# Side-chain changes in a minibinder against CutA

The target was the divalent-cation tolerance protein CutA from Burkholderiales.

Target sequence: MDDDVLLVMTNVPNLTVAKTVSRYLVGQGMAACVNIQPGVKSYYRWEGVIRQANETTLLVKTTRERYADVEAAIKALSPYDLPEIVALPVEQGLPAYLEWVRAETRAVTVIQTKK

Starting binder sequence: SLAALLRAGSVEPLYSKEETMEVIRRYGPEFAGEFREFLEINSGIIRAFLDVLVALLKEAAPEERRDIFEKYEGKISRIRAARERAAQ

Modelled complex:
Amino acid sequence: MDDDVLLVMTNVPNLTVAKTVSRYLVGQGMAACVNIQPGVKSYYRWEGVIRQANETTLLVKTTRERYADVEAAIKALSPYDLPEIVALPVEQGLPAYLEWVRAETRAVTVIQTKK
Amino acid sequence: SLAALLRAGSVEPLYSKEETMEVIRRYGPEFAGEFREFLEINSGIIRAFLDVLVALLKEAAPEERRDIFEKYEGKISRIRAARERAAQ
Repeated sequence: MDDDVLLVMTNVPNLTVAKTVSRYLVGQGMAACVNIQPGVKSYYRWEGVIRQANETTLLVKTTRERYADVEAAIKALSPYDLPEIVALPVEQGLPAYLEWVRAETRAVTVIQTKK
Repeated sequence: SLAALLRAGSVEPLYSKEETMEVIRRYGPEFAGEFREFLEINSGIIRAFLDVLVALLKEAAPEERRDIFEKYEGKISRIRAARERAAQ
């Protein structure tokens, strides 16, 4: 369903970039919450070479309705040429918490109040 | 998409305009005129790009700074061009 809660994961190079992206996503109503996990070691193969990096992980709580906006914002703001962006559906959660996520990320509907 | 980003509302930036320009002048004075023009665009996404730029410049080695400036010049210029096309 469009209001299904998603956990979106991405990495950025440092804490200040993480704060910038998080403030943008939450401030735009694209995410209800972003958790910032500094001190992440990444180990990967790139262009045939095994590499390591120190990164900061963002855990973005959003909805299926807003995923495309979140992805676009991360792609735009990330300094990486190929940002890591993956989404996991939230199978279960505290109902009040999940409803809070839906409420905070619901796309603004133009309410034409006729009085 | 760029259209969605252009329609996004304002977000309070991490750095003031003055703080942003101080960092830019310190680390890349040859870029200062152009980035001052970018700051005058009233756009939340451009201010977010500039916040990321400042963050990267503060941690970068001196030899990395030109590439960072050029990358963000390119990113913001594409947004400005898209805004101009959307106004047509």

Nothing was tested at the bench, so all structures and effects on binding described here are a model's predictions.

## The face of binder helix 4

The first mutant changed V to A at position 52, which was expected to make little difference. In binder helix 4, V52 had rested against target V17 and T20, whereas the shorter alanine only grazed them and L77. Nearby contacts were both gained and lost, perhaps because the helix settled around the gap. The starting design remained the template, the best design so far and the basis for the next change.

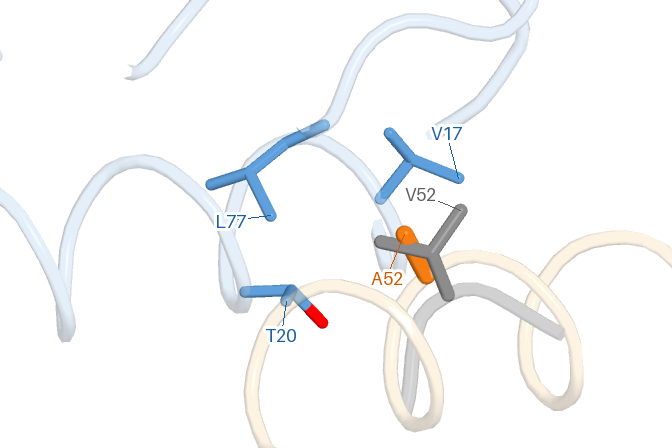
V to A at position 52 beside target V17, T20 and L77, with the old side chain gray, the new one orange and target residues blue. The close-ups each come from a single predicted structure, whose polar contacts are dashed; some don't hold up in repeat predictions, and the text doesn't count them.

Changing I to F at position 45 was expected to help. The isoleucine had lain against target Y24 and L77, and the larger ring kept both while reaching A76. Binder L5 also gained a backbone hydrogen bond to target Y24, although binder F49 drew away from target A76 and L77. Broader coverage of this nonpolar patch may explain the gain in this background. The F45 mutant became the template.

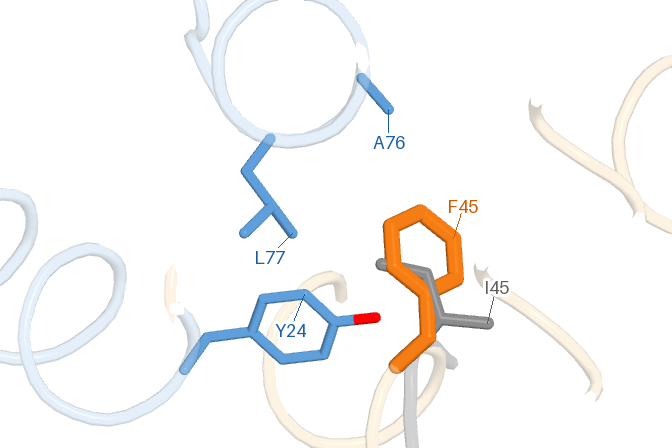
I to F at position 45, with target Y24, A76 and L77.

The next mutant combined S to V at position 10 with A to K at position 55, and was expected to hurt badly. Binder S10 had brushed target Q28 from a loop, while A55 in helix 4 sat against target T16. The mutant could not be placed reliably on CutA. A long, charged lysine may not have fitted where a methyl group had, but neither change was tested alone.

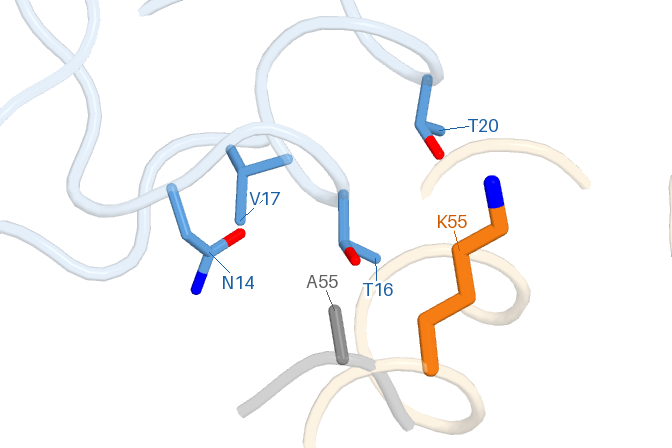
A to K at position 55, with target N14, T16, V17 and T20.

Pairing Y to M at position 15 with A to R at position 48 was expected to hurt severely. Binder Y15 had touched target T16, and binder A48 had nestled against target Y24 and L77. No dependable arrangement of the complex emerged. Crowding a bulky, charged arginine into a nonpolar contact was a plausible cause, though losing the loop's aromatic ring could also have mattered.

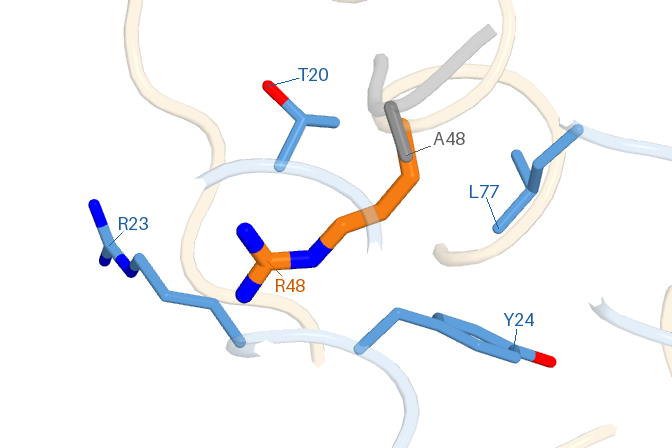
A to R at position 48, with target T20, R23, Y24 and L77.

## Helix 4 and the surrounding helices

Changing R to E at position 26 was expected to be neutral. This site in binder helix 2 made no lasting contact with CutA as either residue, which probably explains why even a charge reversal was tolerated. The template kept R26.

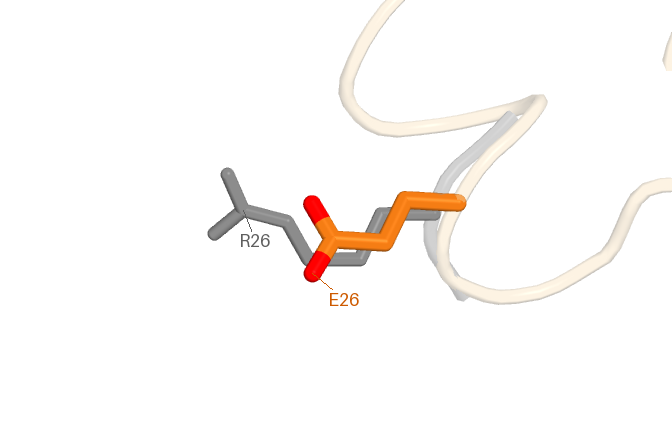
R to E at position 26, with no target residue near enough to show.

Together, F to Y at position 45 and K to P at position 71 were expected to hurt greatly. Binder F45 had covered target Y24, A76 and L77, while K71 in helix 5 formed a salt bridge with target D81 and a hydrogen bond to the backbone of target P79. The mutant's placement was uncertain. Proline lacks lysine's amino group and tends to disrupt helices, and tyrosine brings a hydroxyl to a nonpolar patch, so either could have been responsible.

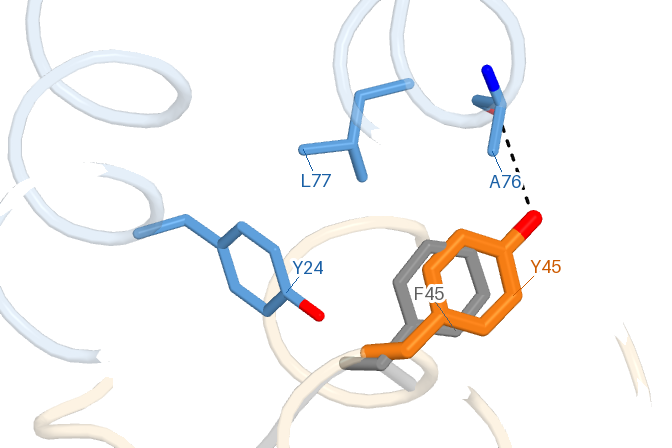
F to Y at position 45, with target Y24, A76 and L77.

## The binder's N-terminal edge

A change of L to R at position 5 was expected to hurt. In helix 1, L5 had fitted against target Y24, A72 and A73, with a backbone hydrogen bond to Y24. Arginine instead formed a salt bridge with target E104, and the binder shifted, losing loop contacts with target Q28 and T20. Neither the new charge pair nor new contacts from binder L56 and Y72 seemed to repay the loss of leucine's nonpolar fit.

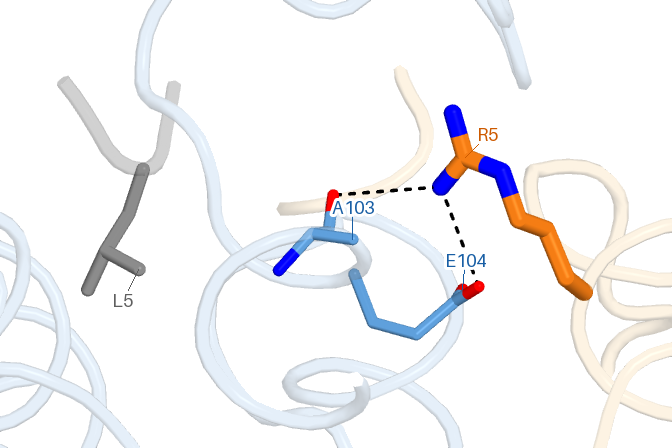
L to R at position 5, with target A103 and E104 and the old binder overlaid on the new pose.

Changing S to T at position 1 was expected neither to help nor to hurt. Serine had only skimmed target A72, and threonine found no stable partner. Binder L5 lost its packing against target Y24, apparently at little cost. The template stayed as it was.

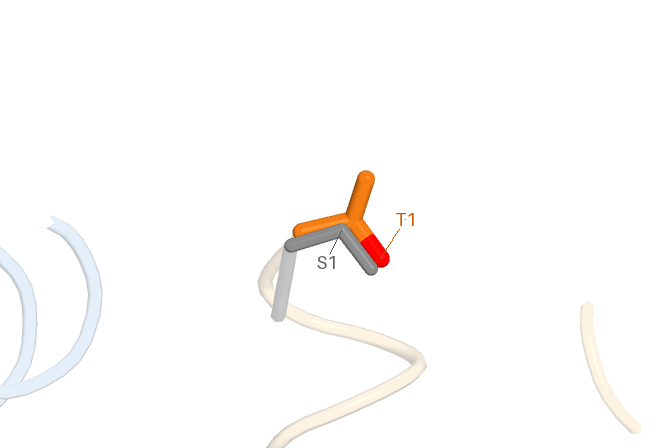
S to T at position 1, with no target residue close enough to draw.

The combination of L to A at position 5 and V to D at position 52 was expected to hurt badly. Binder L5 had met target Y24, A72 and A73, and binder V52 had met target V17 and T20. No trustworthy pose was found for the mutant. It probably both emptied one nonpolar contact and pushed a charge into another, but the two costs could not be separated.

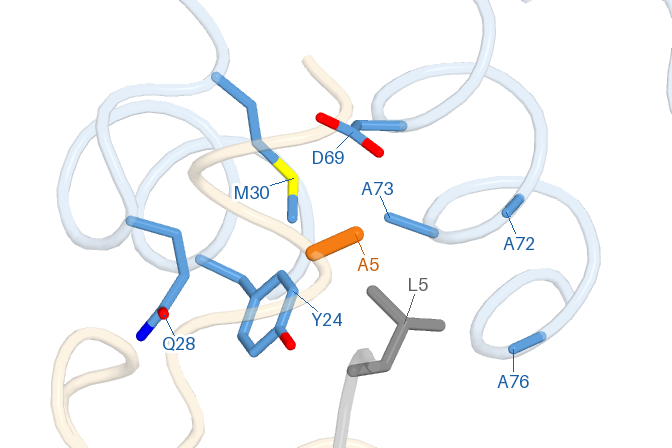
L to A at position 5, overlaid on the earlier design's pose, with target residues including Y24, A72 and A73.

A mutant carrying S to A at position 1 and L to M at position 5 was expected to hurt. Alanine grazed target A72 just as serine had. Methionine kept target A72 and A73, but the packing and backbone hydrogen bond with Y24 disappeared, and binder A8 left target Q28. These losses suggested that leucine's branched shape mattered as well as its hydrophobicity, although the change at position 1 could have contributed.

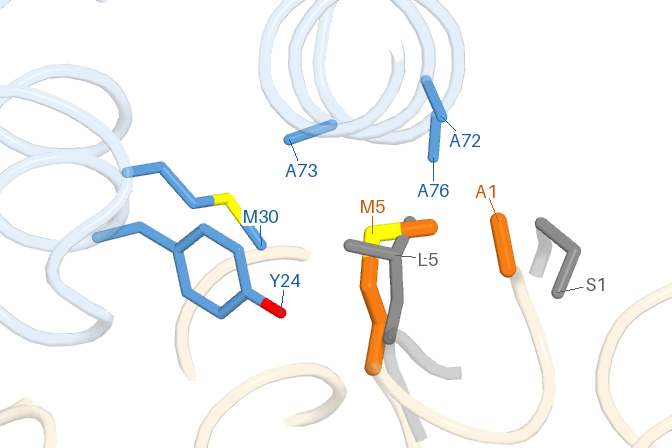
L to M at position 5 and S to A at position 1, with target Y24, M30, A72, A73 and A76.

## Along the target's helices

Changing L to E at position 14 was expected to hurt. This loop leucine had leaned on target T20 and R23. Glutamate traded that packing for a salt bridge with R23, while binder Y15 lost its packing against target T16 and binder L5 against target Y24. An exposed salt bridge competes with water, and here it seemed to be worth less than the nonpolar contact it replaced.

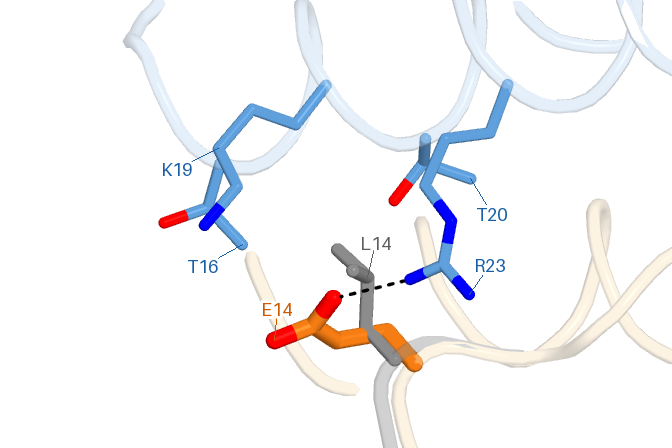
L to E at position 14, with target T16, K19, T20 and R23.

The change of A to W at position 48 was expected to hurt. Alanine had sat against target Y24 and L77, whereas tryptophan spread over T20, R23 and Y24. Helix 4 gained contacts farther along, but binder L5 lost its hold on target Y24 and A72. The large ring apparently won surface at the expense of helix 1. Like the earlier mutant containing R48, this result was consistent with a site best left small.

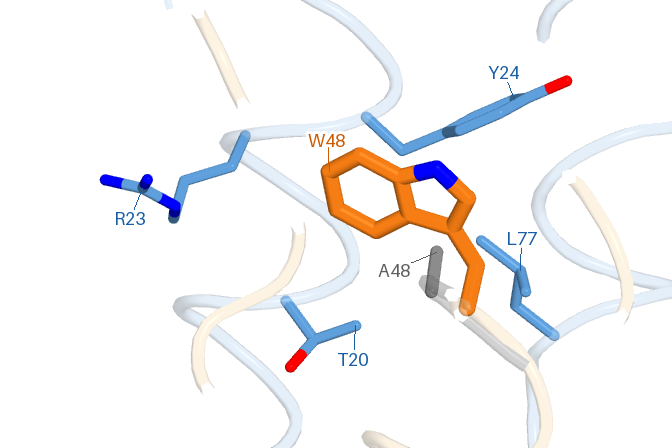
A to W at position 48, with target T20, R23, Y24 and L77.

Combining A to D at position 8 with F to M at position 49 was expected to help. Binder F49 had hardly reached target A76 and L77, but methionine settled against both, perhaps because its flexible chain could follow the surface. Binder A8 had rested on target Q28, while aspartate only brushed Y24 and Q28. Binder S1 gained hydrogen bonds to target A68 and D69, although binder L5 lost its bond to target Y24. Neither change could be credited alone, and both entered the new template.

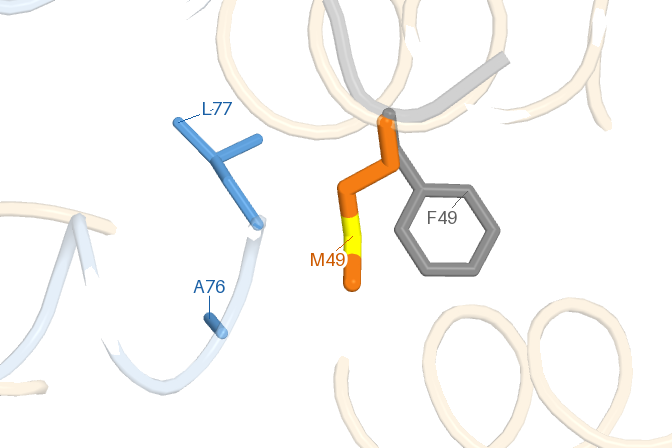
F to M at position 49, with target A76 and L77.

## Helix 5 and the N-terminal segment

The pair S to N at position 10 and K to I at position 75 was expected to hurt severely. Position 10 stayed in marginal contact with target Q28. Binder K75, however, had hydrogen bonded to the backbone of target K75, A76 and S78, and isoleucine made no lasting contact there. Lysine suits the exposed carbonyl oxygens at a helix end, so its loss was the likelier cause, though it was not tested separately.

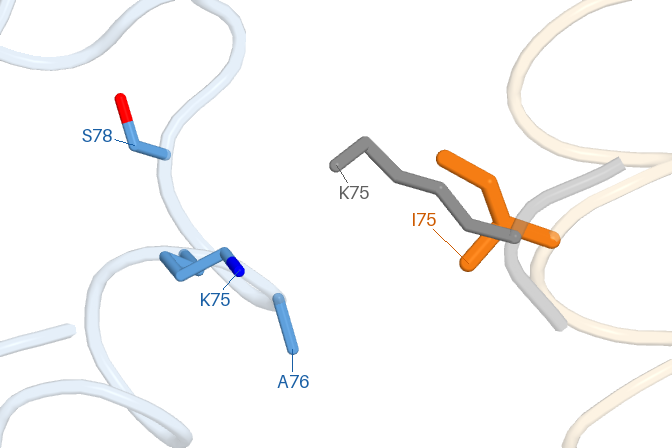
K to I at binder position 75, with target K75, A76 and S78.

Changing R to Q at position 7 was expected to leave binding much the same. Neither side chain engaged CutA steadily from this site in helix 1, so there was presumably little to gain or lose. The change was not carried forward.

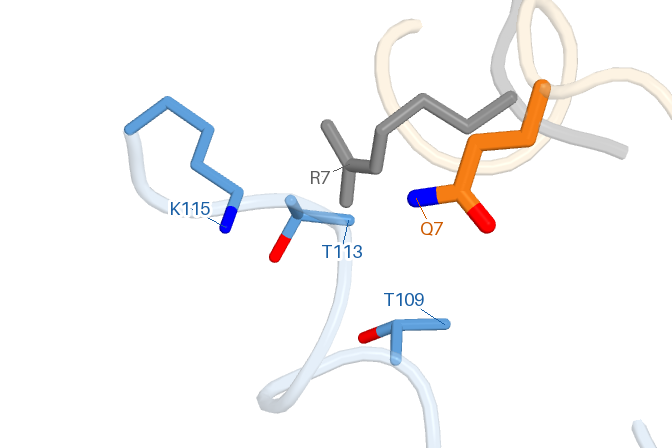
R to Q at position 7, with target T109, T113 and K115.

A change of Y to N at position 72 was expected to hurt greatly. Binder Y72 had lain against target P79 and hydrogen bonded to the backbone of target L77. Asparagine did neither, and the neighboring binder K71 also lost its packing and hydrogen bond with target P79. Although asparagine can donate hydrogen bonds, it probably lacked the reach and the flat ring that suited tyrosine to this proline-containing loop.

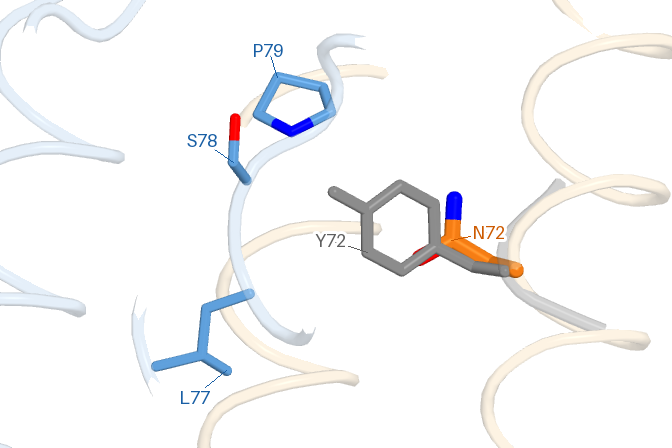
Y to N at position 72, with target L77, S78 and P79.

Making L to A at position 5 alongside K to T at position 71 was expected to hurt badly. Alanine no longer reached target Y24, A72 or A73, and binder S1 lost hydrogen bonds to target A68 and D69. Threonine merely grazed target P79, without lysine's hydrogen bond there or its salt bridge to D81. Shorter side chains thus appeared to loosen separate parts of the interface at once, in unknown proportions.

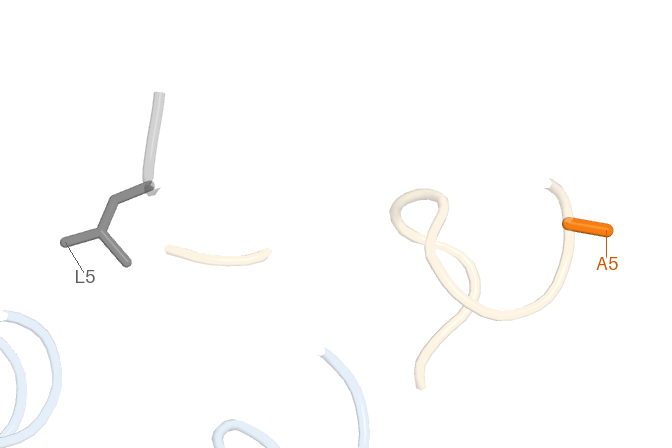
L to A at position 5, with the old binder overlaid on the new pose and no target residue near enough to show.

## The patch around target Y24

Changing F to I at position 45 was expected to help greatly. Isoleucine touched the same target residues as phenylalanine, Y24, A76 and L77, so its own contacts did not explain the gain. Elsewhere, binder D8 settled against target Y24 and binder S10 gained a backbone hydrogen bond to target Q28, while binder A48, M49 and D51 each lost some packing. With D8 and M49 present, the smaller side chain may have let the loop approach more closely. This mutant became the template.

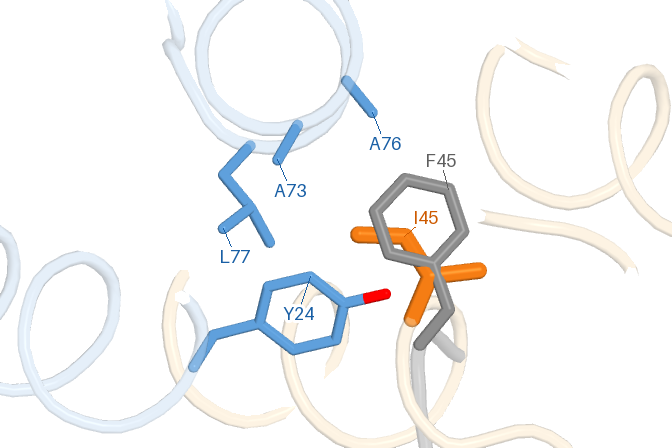
F to I at position 45, with target Y24, A73, A76 and L77.

## The whole interface

That template was the best design overall, and was predicted to bind far better than the start, with a confidently modelled interface. Because position 45 had returned to isoleucine, its only net changes were A to D at position 8 and F to M at position 49.

Final binder sequence: SLAALLRDGSVEPLYSKEETMEVIRRYGPEFAGEFREFLEINSGIIRAMLDVLVALLKEAAPEERRDIFEKYEGKISRIRAARERAAQ

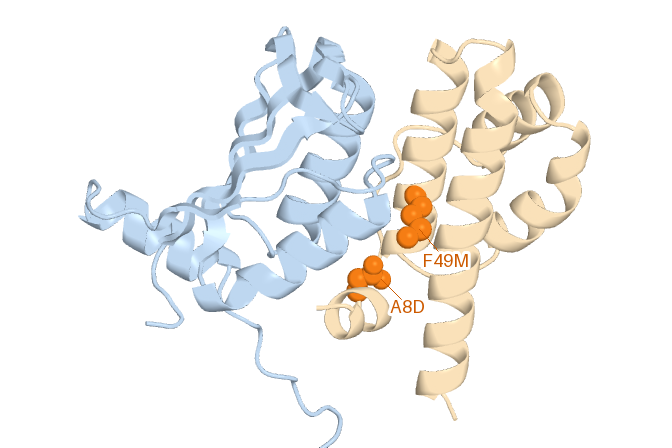
The final complex, with CutA pale blue, the binder pale orange and side chains that differ from the start as orange spheres.

Against CutA's helices, the predictions favored nonpolar side chains of moderate size. Binder L5 covered target Y24, A72 and A73, binder L14 covered target T20 and R23, and binder I45 and M49 shared the patch around target A76. Position 48 did best as alanine, and position 52 accepted valine or alanine. The preferred size at position 45 depended on its surroundings: phenylalanine with binder A8 and F49, but isoleucine with D8 and M49.

Around the target loop containing P79, the predictions favored long side chains able to hydrogen bond to the backbone. The evidence was clearest for binder Y72, while the contacts and paired changes also supported lysine at binder positions 71 and 75. Binder positions 1, 7 and 26 tolerated the changes tried. The predictions argued against trading packing for salt bridges at positions 5 and 14, adding bulk at position 48, and shortening the side chains through which helix 5 held the target loop.